# Nanobody substitutions against an Actinomycetes OmpR/PhoB-type domain-containing protein

Target, the OmpR/PhoB-type domain-containing protein: MTADVKNRVKFVRWPAESEIREQCKVRGHLCLLVVEHGAPPPDQLSLYEDWVRPPIVQEDLQARVRQLAARAVLKSKPVLDPAGILYFKDSSVTLSLTQCEMLAPLVARYGQIIYRTELREILEHSGSSSSSNALDLHVMRLRRRLQVVGLAVRNVWGRGFVLEPL

Starting nanobody binder, numbered sequentially: QVQLQESGGGLVQPGGSLRLSCAASGSIDDILVVGWYRQAPGKQREQVATIFGDDFTLYADSVKGRFTISRDNAKNTVYLQMNSLKPEDTAVYYCNAKDLLSPSSSGRSWGQGTQVTVSS

Backbone model:
């Protein structure tokens, strides 16, 4: 569960340890590729990858590791922009106005319970039906859109909903 | 700030072996770079071996194949196994640890050093 374990930086010889690079992609680990003498640097880097070439200057390494970690932090949470586009990791999806209004508290309190009464109030203020049945339909539609970016809305019995990774 | 203590130095004959230890006062789990350095009298301190992350190692050419750096995070310790020692390996050996993710870390947790003397 802990994000610190997932965010540790793996140093990988490139191209000799290309298998380890692929493992890092699958597991979501940060990867710093150390390019072998005479080898071309990698291209098509993901947001979780960067590279260096020996001799390794400590100040340069520090800057690259810090930037890599900063990019990973920004992509570990969903971001909902004012234009109604939801970003999560390397994916995005466009949402309706009502979906954005419902999702806003779920994103702002990512991983925390948002009570049913709060979401019903949002539907009332948007001019939508706020019946319990209407809320569940809006949540179901939102859930389907969220799958596009790898997010889920988990029902917390008797309380409300939690936004979390799929 | 992590404090470092080197140990394991001593007097050894050419061809002999020593294992140096760099014990940290706290956790080294999040420390990405630990290096061993050495300084002979009248010479500049030089990098000998460095471990990046858990298992990526780089060595100075003069020690490749003879020295092995490793880390044991459970013991908060980094080791330098020195085999086939030569008189030119005689120096005070220091370890240095750096957390590259710490915002204000200027890496300078130098230990007091441990003397290695290789002579017949």

All structures and binding effects are computed rather than measured.

## CDR2 and CDR3 on the target's strands and helix

Design 1 makes the binder substitutions G53→F, F56→V, L100→P and S102→G. G53 grazes target F11, and F56 lies against target F11, V12, R13 and V34. L100 rests on target L61, Q62 and V65, and both L100 and S102 make backbone hydrogen bonds to target R66. Compared with the starting sequence, the current lead, these changes produce looser predicted binding. No reliable pose emerges, possibly because two broad hydrophobic contacts are disturbed together.

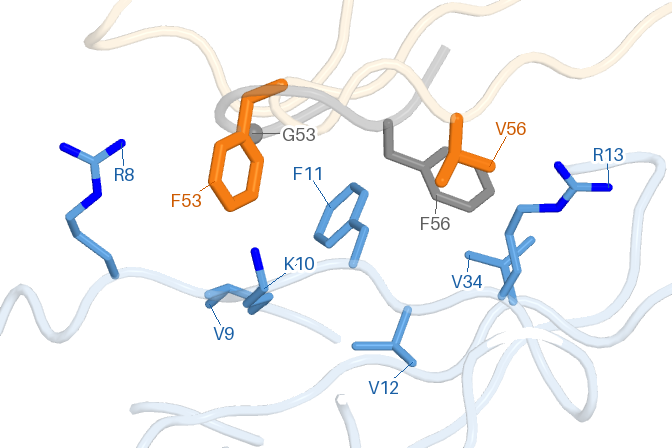
F56→V and G53→F beside target F11, V12, R13 and V34, with old side chains gray, new ones orange and target residues blue. The close-ups each come from a single predicted structure, whose polar contacts are dashed; only those that persist from model to model count as bonds in the text.

Design 2 alters the binder by D54→P, L100→R, P103→I and S104→F. D54 forms a salt bridge with target R8, L100 sits on the helix, P103 has a backbone hydrogen bond to target R66, and S104 brushes that arginine. The modelled grip loosens, and the placement is uncertain. Arginine at 100 may be a poor match for target L61 and V65.

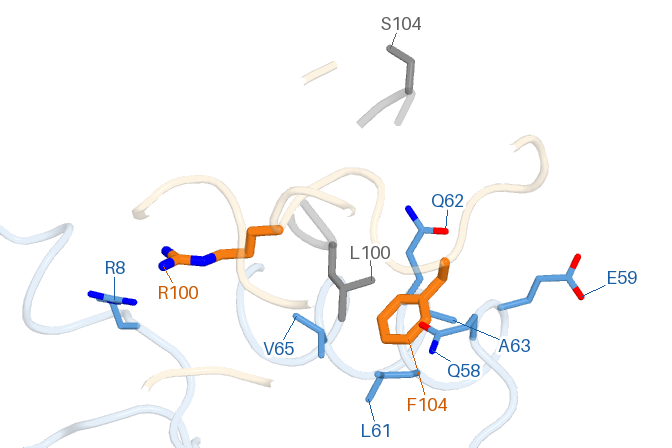
L100→R and S104→F, laid onto the earlier pose, near target L61, Q62 and V65.

Design 3 introduces D29→I, K98→N and S105→P. D29 has a backbone hydrogen bond to target R8, K98 lightly touches target Q58 and Q62, and S105 skims Q62. Judged against the current lead, the predicted hold is firmer, and all three substitutions carry forward.

N98 now hydrogen-bonds to target Q58, while I29 and P105 make only marginal contact. Binder D99 gains a salt bridge to target K6, which binder L101 also meets. The D54 salt bridge and P103 hydrogen bond disappear, as does a like-charge approach between binder R71 and target R8. The new amide pairing and the relief of repulsion may both help.

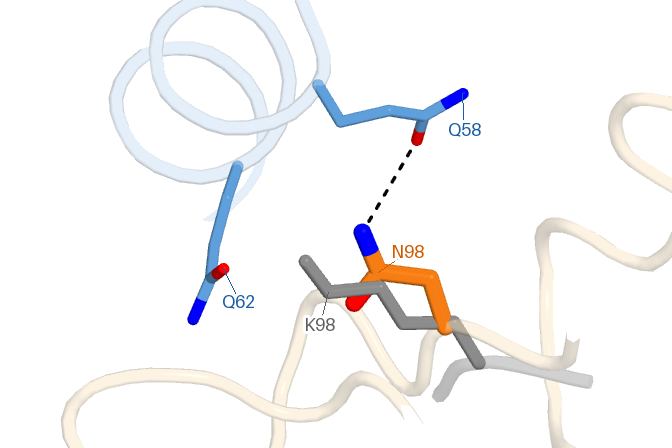
K98→N beside target Q58 and Q62.

Design 4 combines I29→W, T57→Q, D99→R and L100→A. I29 grazes target N7, T57 has a backbone hydrogen bond to target R13, D99 pairs with target K6, and L100 covers target L61, Q62 and V65. Predicted affinity is severely compromised. Without a dependable pose, the cause can only be inferred: alanine removes most of the helix-facing side chain, and arginine puts a positive charge near K6.

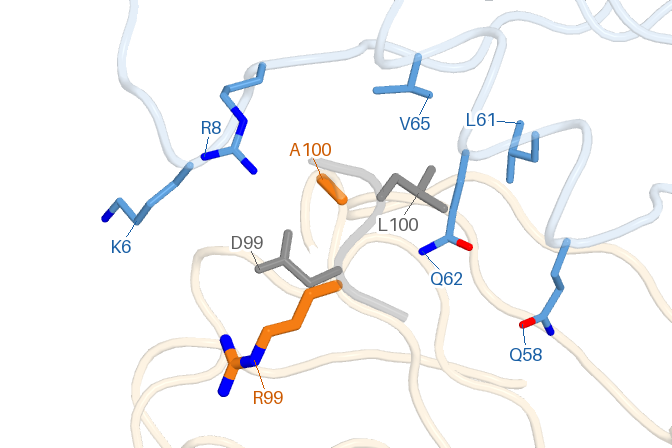
L100→A and D99→R with target K6, L61, Q62 and V65.

Design 5 carries F52→P, N98→E, S102→D and S106→L. F52 sits against target F11, I56 and L61. N98 hydrogen-bonds to target Q58, S102 bonds through the backbone to target R66, and S106 brushes target Q62. The variant is expected to bind far worse, and its position is unresolved. Proline cannot span the hydrophobic patch as an aromatic ring does, and it may also distort CDR2.

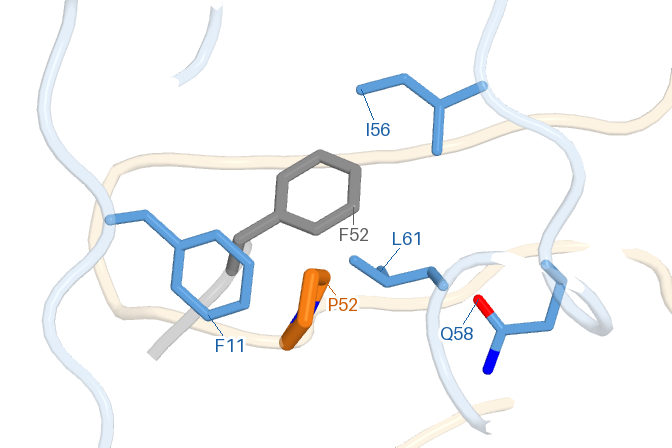
F52→P facing target F11, I56 and L61.

## CDR1 and the hydrophobic surface around target V9 and F11

Design 6 makes L32→D, F56→E and S106→H. L32 contacts target V9, F56 covers target F11, V12, R13 and V34, and S106 lies at the edge of target Q62. Relative to the current lead, this produces much looser predicted binding, with no trustworthy pose. Burying carboxylates against largely nonpolar surface is probably costly, even with target R13 nearby.

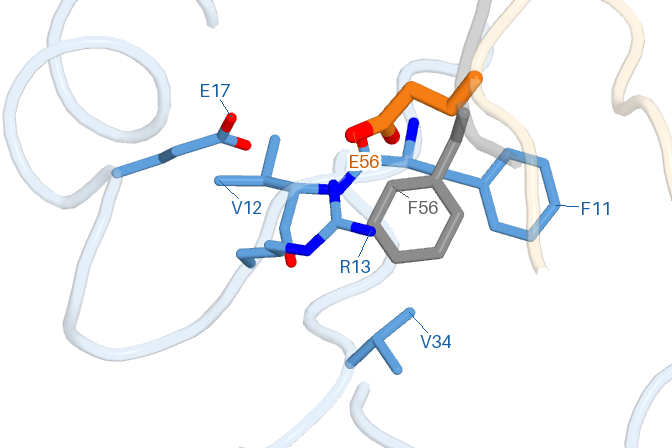
F56→E, laid onto the earlier pose, near target F11, V12, R13 and V34.

Design 7 changes the binder by L32→M and P103→Y, where L32 rests on target V9 and P103 only grazes target R66. The modelled grip stays about as it was, and the current lead is kept. M32 reaches target V9 and V65, and Y103 lies against R66. These gains may be offset by the loss of binder D30's contact with target K6 and of binder S104's backbone hydrogen bond to R66.

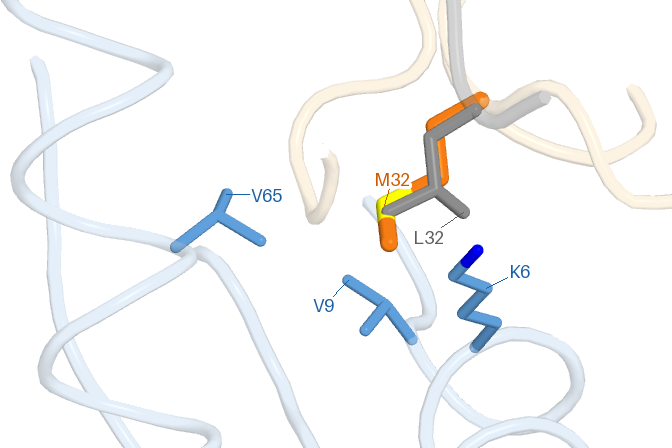
L32→M with target K6, V9 and V65.

Design 8 joins L32→M with D55→H and L101→I. L32 touches target V9, D55 forms a salt bridge with target K10, and L101 contacts target K6, V65 and R66. The predicted hold is looser than the current lead's.

M32 spreads over target K6, V9, F11 and V65, and binder Y37 gains a hydrogen bond to target Q58. However, H55 has no lasting contact, I101 touches only target V5 and V65, and the same D30 and S104 contacts are lost. Since M32 was tolerated in design 7, the broken salt bridge or the branched residue at 101 is the likelier cause.

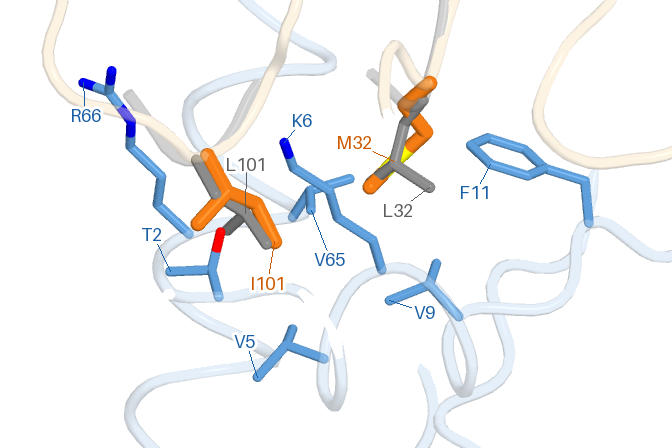
L101→I and L32→M near target V5, K6, V9, F11 and V65.

Design 9 pairs L32→I with F52→Y. L32 lies on target V9, and F52 on target F11, I56 and L61. Predicted affinity improves, and this design becomes the current lead.

I32 shifts onto target F11, while Y52 keeps all of the phenylalanine's partners. Binder Y37 hydrogen-bonds to target Q58, and binder D54 regains its salt bridge to target R8, although D30, D99 and L101 all release target K6. A closer fit around F11 may explain the gain, but neither substitution is tested alone.

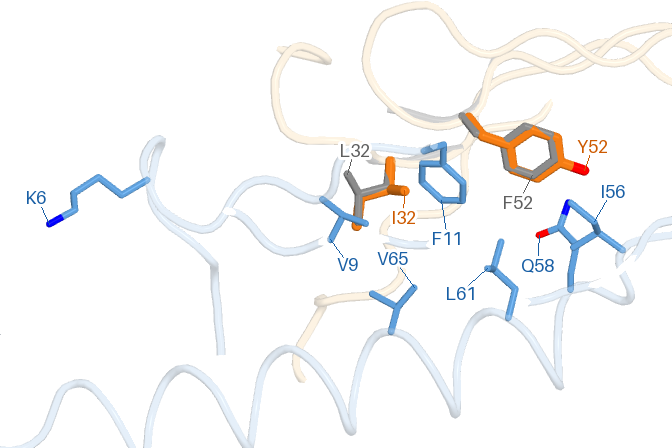
F52→Y and L32→I around target V9, F11, I56 and L61.

## Target R8 and the helix face at V65

Design 10 introduces D54→W, L100→Y and L101→M. D54 pairs with target R8, L100 contacts target L61, Q62, V65 and R66, and L101 touches V65. The variant is predicted to bind far worse.

W54 finds no stable partner. Y100 retains the leucine's contacts and M101 adds target A69, but binder N98 loses its hydrogen bond to target Q58. The larger ring at 100 may displace CDR3, though the contacts do not fully explain so large a drop.

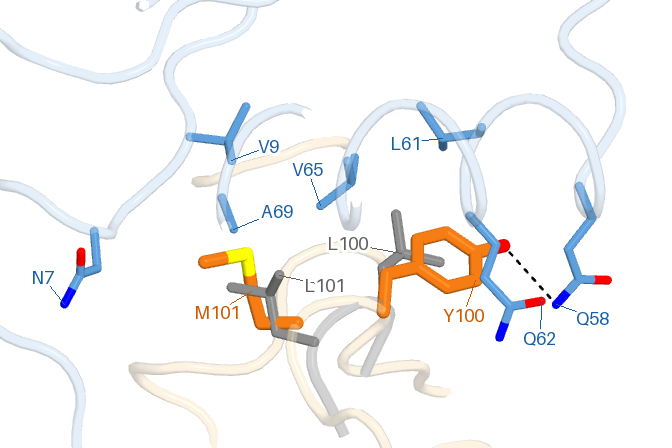
L100→Y and L101→M against target L61, Q62, V65 and A69.

Design 11 makes D54→F and L101→Y, replacing the residues that pair with target R8 and rest on target V65. Compared with the current lead, it yields looser predicted binding. F54 lies against R8 without a salt bridge and Y101 stays on V65, while binder Y37 loses its bond to target Q58. The added bulk reaches no new partner and may shift the binder.

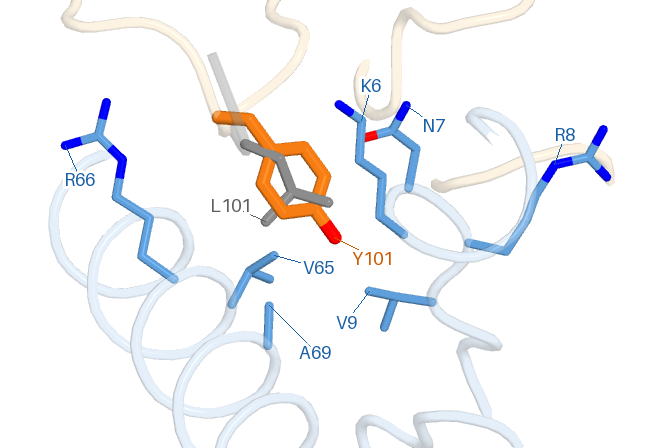
L101→Y near target V65, R66 and A69.

## CDR2 and its neighbours around target K10, F11 and I56

Design 12 alters the binder by I29→V, Y52→P, D55→N and L100→I. I29 skims target R8, Y52 covers target F11, I56 and L61, D55 pairs with target K10, and L100 sits on the helix. The modelled grip loosens greatly, and no credible pose is found. Losing both the ring at 52 and the charge at 55 could account for this, so isoleucine at 100 cannot be judged separately.

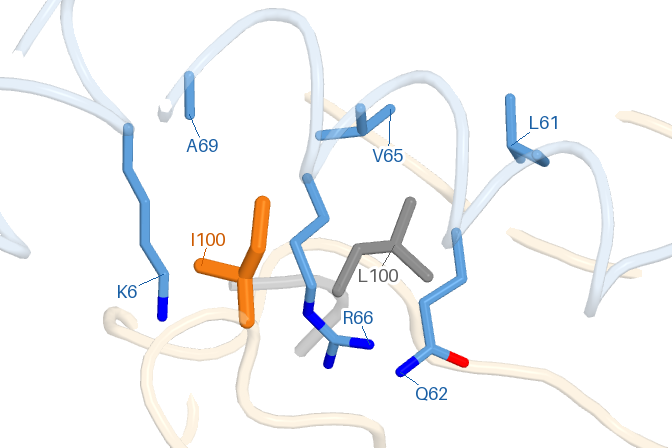
L100→I beside target L61, Q62, V65 and R66.

Design 13 combines I29→V, I32→R, Y52→R and P105→S. I32 and Y52 share target F11, with Y52 also reaching target I56 and L61. I29 grazes target R8, and P105 grazes target Q62 and R66. Against the current lead, the predicted hold is far looser and the placement unreliable. Two arginines probably suit this nonpolar patch poorly, especially beside the positive target K10.

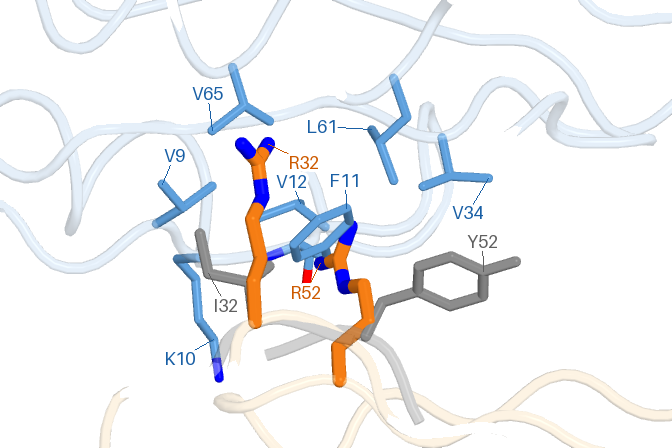
Y52→R and I32→R, laid onto the earlier pose, near target V9, F11 and L61.

Design 14 carries D55→E, F56→Y and S102→W. D55 pairs with target K10, F56 lies on target F11, V12, R13 and V34, and S102 has a backbone hydrogen bond to target R66. Predicted affinity is compromised.

Y56 gains a hydrogen bond to target E36 but leaves V12, and W102 keeps the backbone bond. E55 loses the salt bridge despite its charge, suggesting that length matters here. Hydrogen bonds from binder T57, N98 and S104 to target R13, Q58 and R66, respectively, also vanish, consistent with a shifted fit.

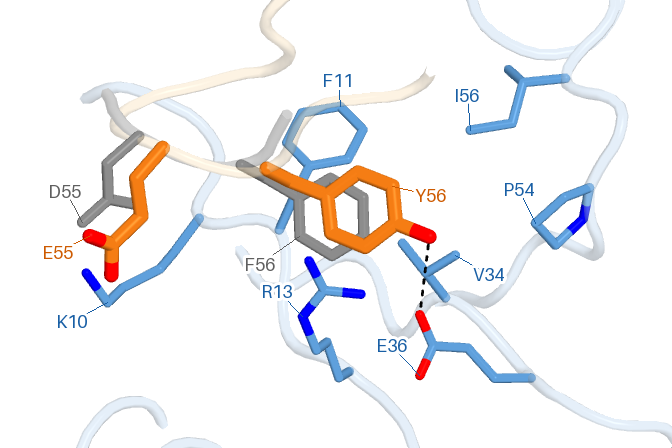
F56→Y and D55→E near target K10, F11, R13, V34 and E36.

Design 15 makes Y52→N, G53→D and L58→F. Y52 covers target F11, I56 and L61, G53 brushes target V9 and F11, and binder L58 rests on target I56. The variant is expected to bind far worse, with no well-defined pose. As with proline and arginine at 52, loss of the aromatic ring is a likely contributor, and D53 adds charge beside nonpolar residues.

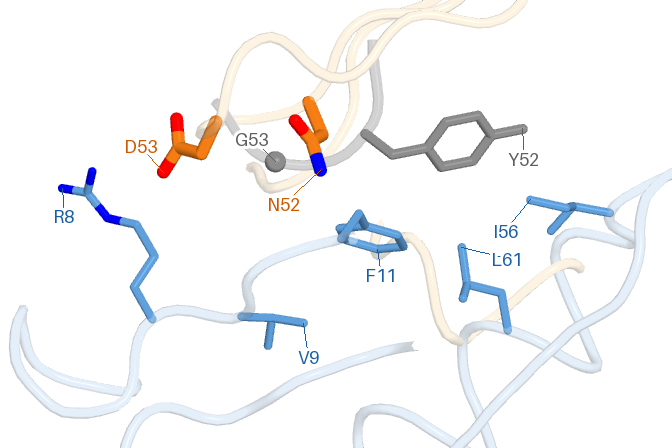
Y52→N and G53→D, laid onto the earlier pose, near target V9, F11, I56 and L61.

## The rim near target K6, R8 and R66

Design 16 introduces D30→G, V34→L, D54→E and R108→Q. D30 grazes target R8, binder V34 has no persistent target contact, D54 forms a salt bridge with R8, and R108 lies against target Q58. Relative to the current lead, these produce tighter predicted binding, and all four carry forward.

G30, L34 and E54 make no lasting target contact, Q108 only skims Q58, and binder S104 loses its backbone bond to target R66. The contacts do not explain the gain, but they suggest that the R8 salt bridge is dispensable.

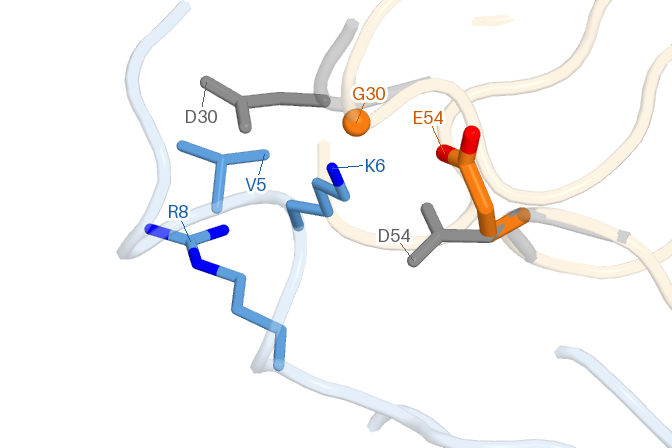
D30→G and D54→E near target V5, K6 and R8.

Design 17 changes the binder by I29→S, D99→V, L101→S and S102→P. I29 and D99 have no regular partners, L101 rests on target V65 and R66, and S102 has a backbone hydrogen bond to R66. The modelled grip loosens.

S29 and V99 remain unengaged, and S101 only brushes target K6. P102 contacts target R66 and A69, but the backbone bonds to R66 from positions 100 and 102 are both gone. Proline's restricted backbone and the loss of leucine on V65 plausibly weaken this edge.

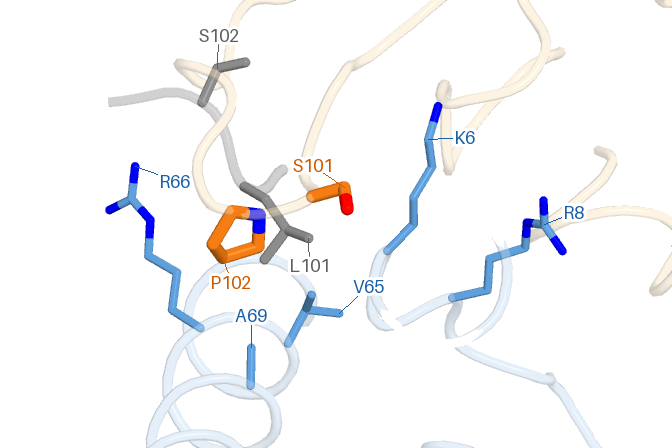
L101→S and S102→P near target K6, V65, R66 and A69.

## The whole interface

Design 16 is the overall best, with far better predicted binding than the start and a moderately confident modelled interface. It carries D29→I, D30→G, L32→I, V34→L, F52→Y, D54→E, K98→N, S105→P and R108→Q.

Final sequence: QVQLQESGGGLVQPGGSLRLSCAASGSIIGIIVLGWYRQAPGKQREQVATIYGEDFTLYADSVKGRFTISRDNAKNTVYLQMNSLKPEDTAVYYCNANDLLSPSPSGQSWGQGTQVTVSS

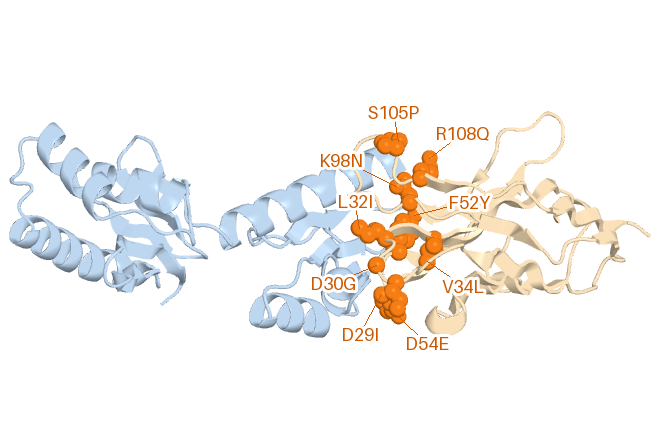
The whole final complex, with the target pale blue, the binder pale orange and side chains that differ from the start as orange spheres.

The predictions favor a binder that covers the target's hydrophobic strand and helix surfaces. This calls for an aromatic residue at 52 on target F11, I56 and L61, and phenylalanine at 56 on target F11, V12, R13 and V34. An aliphatic residue at 32 adds to the F11 contact, and binder L58 covers target P54 and I56. On the helix, leucines at 100 and 101 are favored against target L61, Q62, V65 and R66.

The favored polar contacts are binder D55 with target K10, binder Y37, N96 and N98 with target Q58, and backbone bonds from binder L100 and S102 to target R66. The salt bridges to target K6 and R8 appear optional.

The predictions disfavor charge at 32, 52 or 56, loss of the ring at 52, and replacement of D55, L100, L101 or S102, even by similar residues where these were tried. Because every design changes several positions at once, each single-position preference remains an inference.